The target was the transcription elongation factor Spt5, or possibly one domain of it, from an archaeon of the TACK group. Its binding site comprised an exposed strand edge and the neighbouring helices and loops, and the binder was a 92-residue miniprotein.

Target sequence: MVFFALRVSSGQELSAVRILKARAESLGIPVKSMVFIPRMKGYLFIEADRAHDVSRLVRGVSRVKMLQTDPISFDEIKSMIIKEPEKIVVKAGDIVKIIKGNFKGYQARVLSVVESEKGVTLNLELVGLGKPWEIRLPLEHVRLAESKEVEE

Starting binder sequence: MSKENLKVLDKLEDFFSKISNADKKERKKLAVEFVKEIKKEFKGDNSIVVKVYKEKFGEKKKKDDDDDDDKVLHISLERKNGNIVIIKIIII

In silico complex, binder last:
């Protein structure tokens, strides 16, 4: 199964669906489904076998154009549907926010990263306490601090 | 990632695999079955909403068969404190 990305005017995605569906029926163009992802305004994804059919579908339709001729896999669609937290890659010197445990809500500087078969563990120094509180937490208990505006 | 998000993505992938190999009438049946499956999977979870819309597009339709009714499959997994997965699927 493959999809083709269309660029449409933001806020007109469902109106474009209406027009394109009618065109597909009228022209006999074999389209299987259309996907709109509300968090990705200005895009539509057309499930069809051939880029040529999608090109014919959008030809002459105002404010709708084929973004590229290369197909998009469902794995790419999956990454657009769900807001996954990025896997954090942290290094010594980074500032993180603690999101789980006794120090939830605090920020910390990464002192070191310990990688093992059991997972990634961080040696941290709490920030803003005026004294050197060092703790060790799993990577899953922190996230990178927003913006990185914390001065060291 | 939550277990619920992974379940929805797995079911979506399975659904599109079936859609890819189906004709127009079978795609409509698959859409109905998919909605039932999603609602059953998340039955009793008040933080999760599944919506299906039936929409008519265009004013020039012929009235020879109700099988040609359009369906918009709106899948929304909404928790009380935020949306996780929102997608609209139109079956042709």
């Amino acid at each position: 199964m493959v999809f083709f990305a269309l660029r449409v005017s933001s806020g007109q995605e469902l109106s474009a669906v209406r027009i394109l569906k009618a065109r597909a029926e009228s022209l006999g163009i074999p389209v299987k489904s259309m996907v709109f992802i509300p968090r990705m305004k200005g895009y539509l994804f057309i499930e069809a076998d051939r880029a040529h059919d999608v090109s014919r579908l959008v030809r002459g339709v105002s404010r709708v154009k084929m973004l590229q001729t290369d197909p998009i896999s469902f794995d790419e669609i999956k990454s657009m549907i769900i807001k996954e937290p990025e896997k954090i890659v942290v290094k010594a010197g980074d500032i993180v926010k603690i999101i789980k445990g006794n120090f939830k809500g605090y920020q910390a500087r990464v002192l070191s990263v310990v990688e093992s078969e059991k997972g990634v563990t961080l040696n941290l120094e709490l920030v803003g306490l005026g004294k050197p509180w060092e703790i060790r937490l799993p990577l899953e208990h922190v996230r990178l601090a927003e913006s990185k505006e914390v001065e060291e | 990632m939550s277990k619920e998000n992974l379940k929805v993505l797995d079911k979506l992938e399975d659904f599109f695999s079936k859609i890819s190999n189906a004709d127009k009438k079978e795609r409509k049946k698959l859409a109905v079955e998919f909605v039932k499956e999603i609602k059953k999977e998340f039955k009793g979870d008040n933080s999760i909403v599944v919506k299906v819309y039936k929409e008519k597009f265009g004013e020039k339709k012929k009235k020879d068969d109700d099988d040609d009714d359009d369906k918009v499959l709106h899948i929304s997994l909404e928790r009380k404190n935020g949306n996780i997965v929102i997608i609209k699927i139109i079956i042709i």

All structures and changes in binding described here were predicted by computation, not observed in experiments. Each mutant was built from and compared with the reference, the best design up to that point, initially the starting binder.

## Mutant 1

V85P+I87E was strongly disfavored by the calculation. In the binder's third strand, Ile87 had packed against target Val35 and Ile81, while Val85 only grazed Ile81. The mutant had no reliable pose. Proline may have distorted the strand, or glutamate may have brought charge into a nonpolar contact.

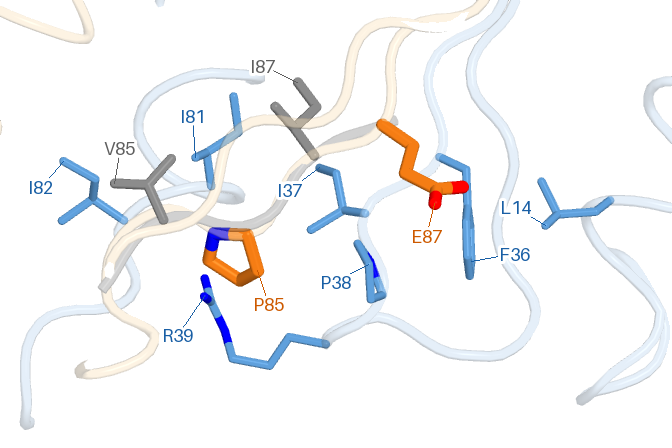
V85P+I87E near target Phe36, Ile37, Pro38 and Ile81, with old side chains gray, new ones orange and target residues blue. Throughout, dashed lines are the polar contacts of just the one model drawn; the discussion ignores those that don't recur across predictions.

## Mutant 2

With R79Y+I90Y, predicted binding improved, and this mutant became the reference. In the third strand, Tyr90 kept isoleucine's backbone hydrogen bond to target Met34 and its packing on Val17 and Met34. It also reached target Leu14, which binder Lys88 relinquished. Position 79 made no stable contact before or after, but either edit could have been responsible.

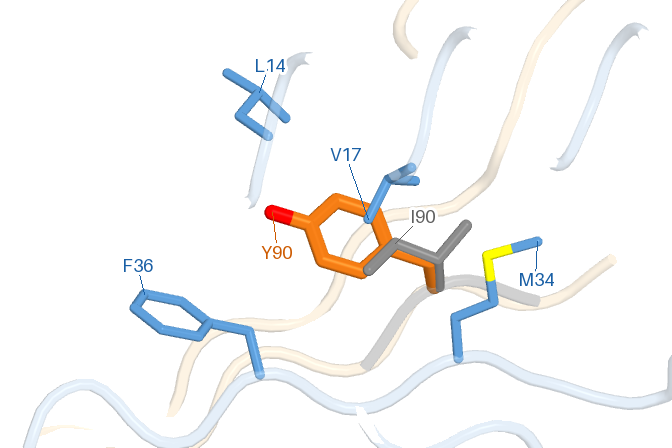
I90Y beside target Leu14, Val17, Met34 and Phe36.

## Mutant 3

E13K+K88V scored below the reference. In the binder's first helix, Glu13 had formed a salt bridge with target Lys78 despite lying near Asp75. Lys13 paired with Asp75 instead, while Val88 preserved the contacts with target Phe36. The original charge pairing may have been more useful, although binder Asn5 also lost contact with target Ile82.

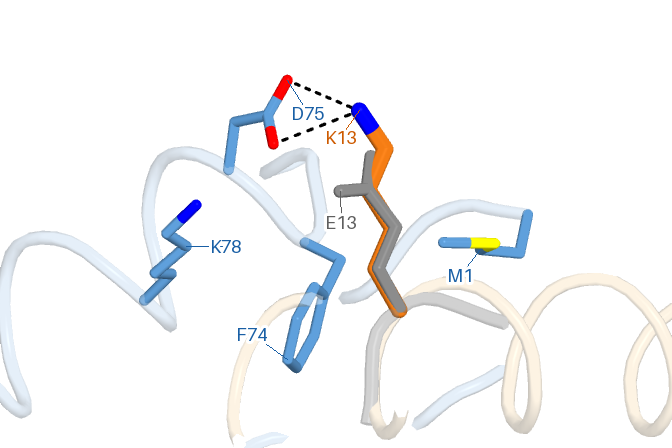
E13K among target Phe74, Asp75 and Lys78.

## Mutant 4

The predicted effect of N83Q+I91L was negative. Neither third-strand position engaged the target closely, before or after. Binder Arg27 lost a hydrogen bond to the backbone of target Lys32, while binder Ser20 gained one to that residue. These small shifts offered no clear explanation.

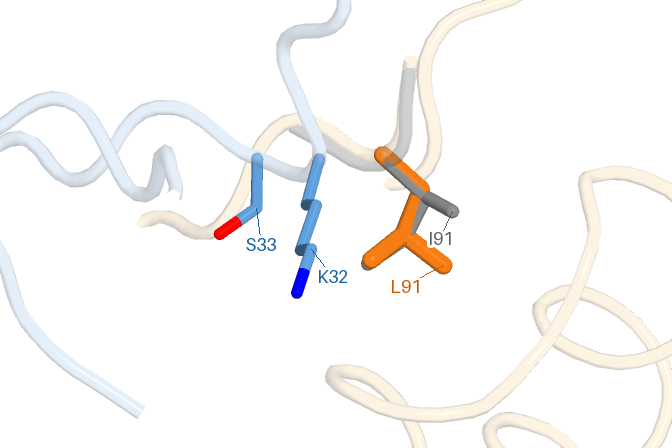
I91L next to target Lys32 and Ser33.

## Mutant 5

E59L+I92F was favored by the calculation and became the reference. At the binder's C-terminus, Phe92 retained isoleucine's backbone hydrogen bond to target Lys32 and its packing against Lys21 and Val31 through Met34. The larger ring may have filled this site better. Loop position 59 had no persistent contact in either form, but its contribution could not be separated.

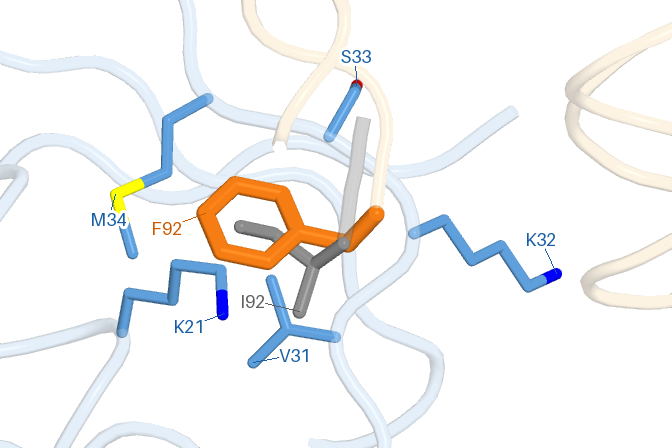
I92F against target Lys21, Val31, Lys32, Ser33 and Met34.

## Mutant 6

V52M+Y90I scored above the reference and replaced it. Restoring Ile90 gave up the contact with target Leu14, and Met52, in the first strand, made no lasting target contact. Elsewhere, binder Leu6 gained packing on target Ile82, Asp10 a salt bridge to Lys78, and Phe57 a backbone hydrogen bond to Arg18, while a few packing contacts disappeared. The benefit may therefore have been indirect, and Tyr90 was evidently dispensable.

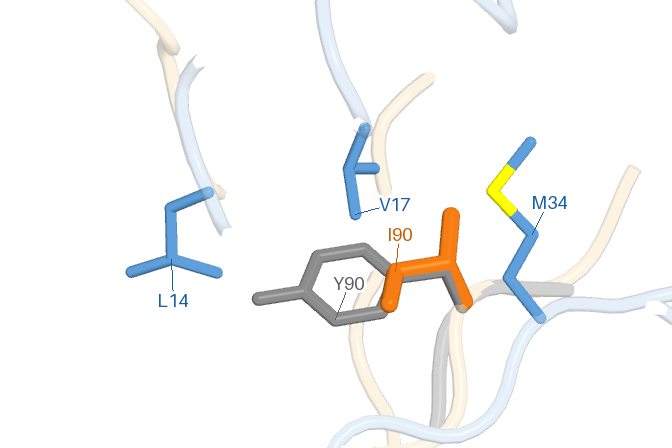
Y90I beside target Leu14, Val17 and Met34.

## Mutant 7

For E13I+I90W, predicted binding was sharply reduced. Ile13 still packed on target Phe74 and Lys78 but could not form the salt bridge. Trp90 added contacts with target Leu14 and Phe36, while binder Leu6 lost its hold on target Ile82. The missing charge, the bulky ring or both may have outweighed the added packing.

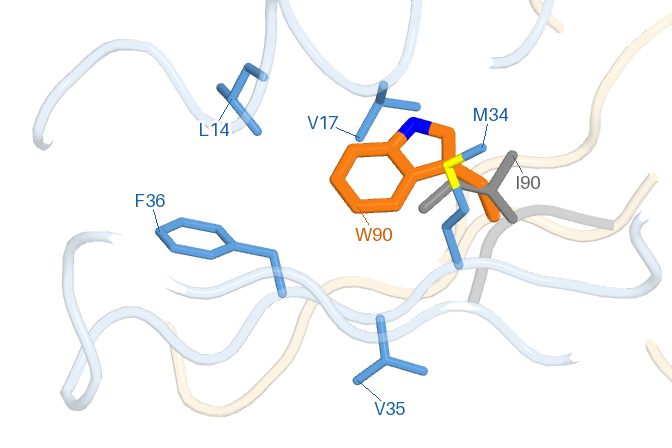
I90W among target Leu14, Val17, Met34 and Phe36.

## Mutant 8

S20A+I91V left predicted binding essentially unchanged, and the reference stayed. Like serine, Ala20 in the first helix packed on target Met1 and made a backbone hydrogen bond to Lys32, suggesting that the hydroxyl was unnecessary. Val91 remained peripheral, as isoleucine had been.

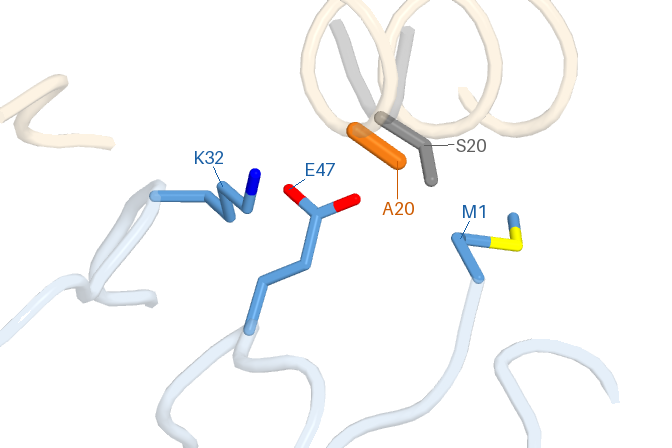
S20A near target Met1, Lys32 and Glu47.

## Mutant 9

The calculation was indifferent to S20Y+F57N, which was not retained. Tyr20 added packing on target Lys32 and Glu47 and a hydrogen bond to Asp49. In a binder loop, Asn57 lost all of phenylalanine's contacts with target Leu14, Val17 and Arg18. A gain and a loss may have cancelled, or neither mattered much.

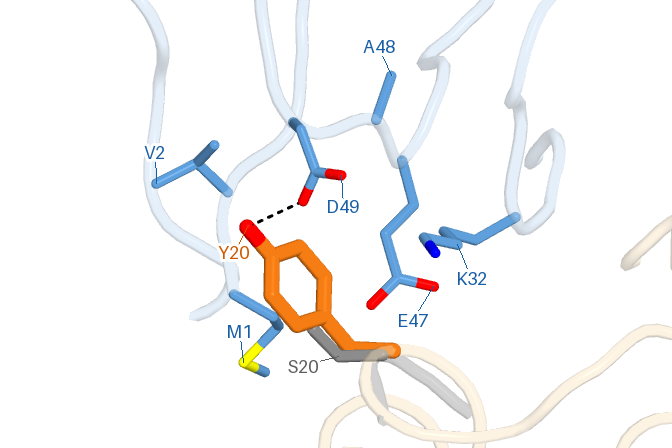
S20Y near target Met1, Lys32, Glu47 and Asp49, with the old binder superimposed on the new pose.

## Mutant 10

L9E+Y79R had a negative predicted effect. In the first helix, Leu9 had packed on target Lys78, Ile81 and Ile82; Glu9 lost Ile81, and binder Asp10 lost its salt bridge to Lys78. In the second strand, Tyr79 had by now acquired a hydrogen bond to the backbone of target Ile81 and packing on Glu84, and arginine kept neither. Both edits plausibly loosened the grip on this target helix.

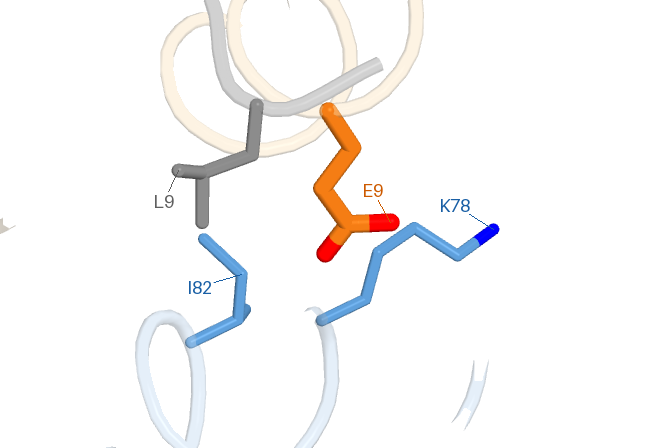
L9E beside target Lys78 and Ile82, with the old binder superimposed on the new pose.

## Mutant 11

R27I+N83Q scored far below the reference. Arg27, in the binder's second helix, had packed on target Lys32, whereas Asn83 only brushed target Pro85. No dependable pose emerged, so the cause remained uncertain. N83Q had also appeared in the disfavored mutant 4, but was never tested alone.

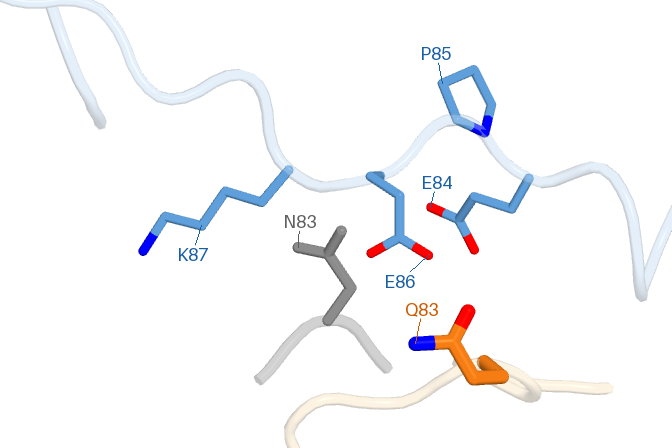
N83Q near target Glu84, Pro85, Glu86 and Lys87, with the mutant superimposed on the earlier design's pose.

## Mutant 12

The predicted effect of L6V+I89Y was strongly negative. The shorter Val6 in the first helix no longer reached target Ile82, while Tyr89 packed on Val35, which isoleucine had only skimmed. The pose shifted, and binder Leu9 and Asp10 both lost target Lys78. The large ring in the third strand may have displaced the helix, or the shorter valine may have loosened it.

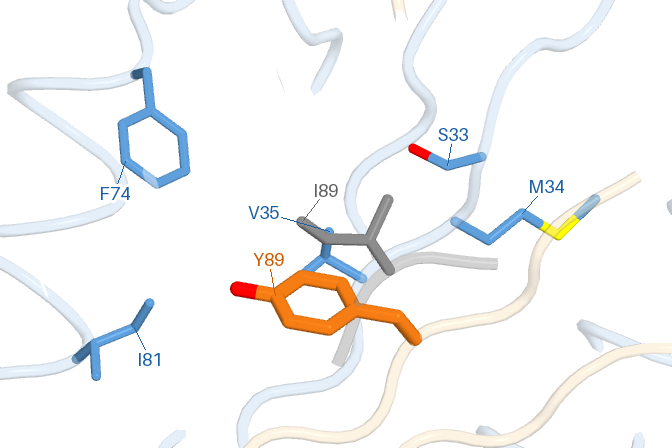
I89Y among target Ser33, Val35, Phe74 and Ile81.

## Mutant 13

I19F+I86M scored level with the reference and was set aside. In the first helix, Phe19 turned marginal contacts into packing on target Lys32, Ser33 and Glu47, though binder Phe16 lost target Val35. Met86, in the third strand, rested on target Pro38 as isoleucine had. The extra packing brought no net predicted benefit.

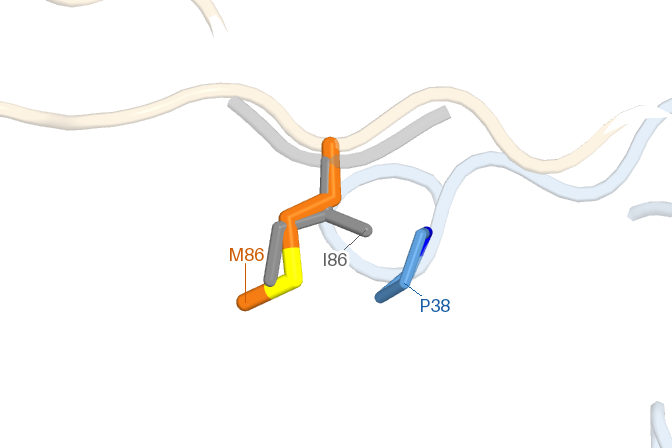
I86M against target Pro38.

## Mutant 14

With N81G+I86W, predicted binding was again about the same, and the reference stood. Gly81 removed a faint loop contact with target Lys87, and Trp86 still packed on target Pro38. That contact thus appeared tolerant of very different hydrophobic shapes.

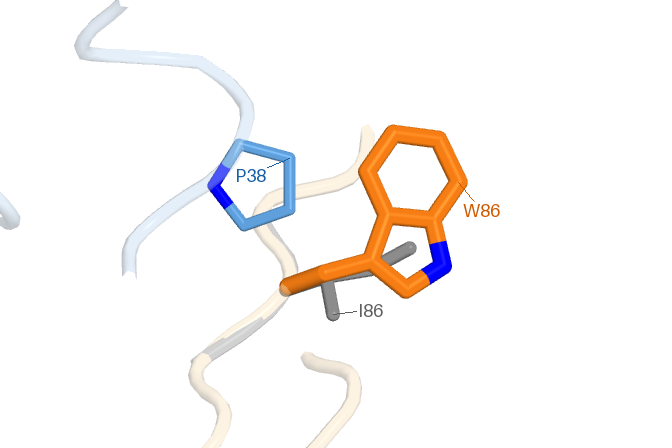
I86W against target Pro38.

## Mutant 15

I19R+K62Y was heavily disfavored by the calculation. Arg19 gained a salt bridge with target Glu47 and a hydrogen bond to the Lys32 backbone, while loop position 62 stayed clear of the target. However, the pose moved, and binder Phe16 and Ser20 both lost target Met1. The new polar contacts may have come at the expense of the helix's seating.

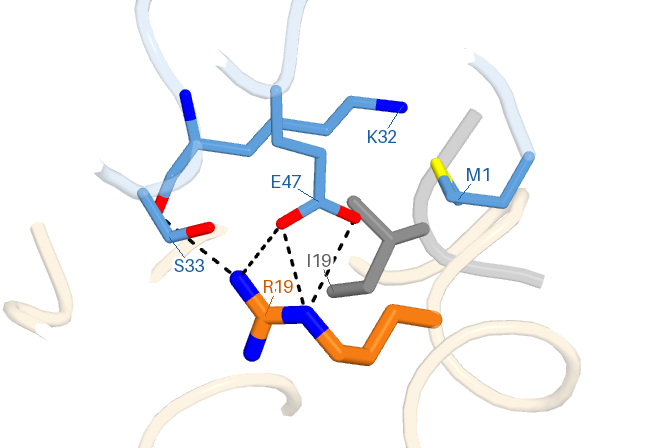
I19R near target Met1, Lys32, Ser33 and Glu47.

## The resulting design

The best design was mutant 6, which carried V52M+E59L+R79Y+I92F relative to the starting binder. It scored far above that design, and its interface was predicted with confidence.

Final binder sequence: MSKENLKVLDKLEDFFSKISNADKKERKKLAVEFVKEIKKEFKGDNSIVVKMYKEKFGLKKKKDDDDDDDKVLHISLEYKNGNIVIIKIIIF

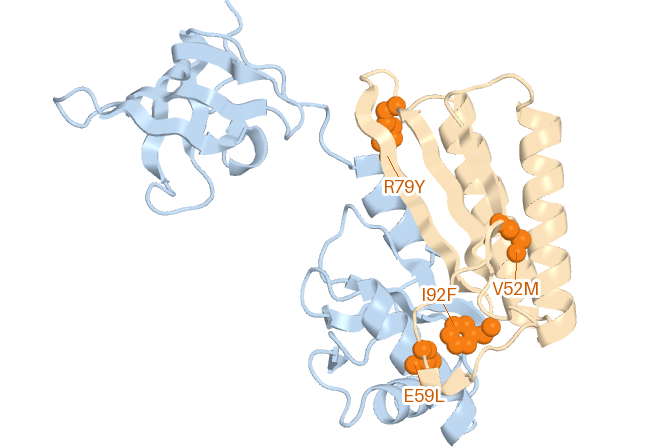
The final complex, with the target pale blue, the binder pale orange and side chains that differ from the start as orange spheres.

The predictions favored a binder whose third strand paired with the target's strand edge, through backbone hydrogen bonds from positions 88, 90 and 92 to target Phe36, Met34 and Lys32. The best design placed hydrophobic side chains along it: Ile87 against target Ile37 and Ile81, Ile90 against Val17 and Met34, and Phe92 between Lys21 and Met34.

In the binder's first helix, the favored arrangement had leucines 6 and 9 against target Ile82, Leu12 and Phe16 against Phe74, and acidic residues at 10 and 13 facing Lys78. Binder Tyr79 added a hydrogen bond to the backbone of target Ile81. Positions 20 and 86 appeared tolerant.

Because edits came in pairs, the cautions remained tentative. The calculation disfavored mutants that put charge at binder positions 9, 19 or 87, removed the acid at 13, shortened Leu6, replaced Arg27 or Asn83, or introduced Pro85, Tyr89 or Trp90. New contacts were not favored when they came with a displaced pose.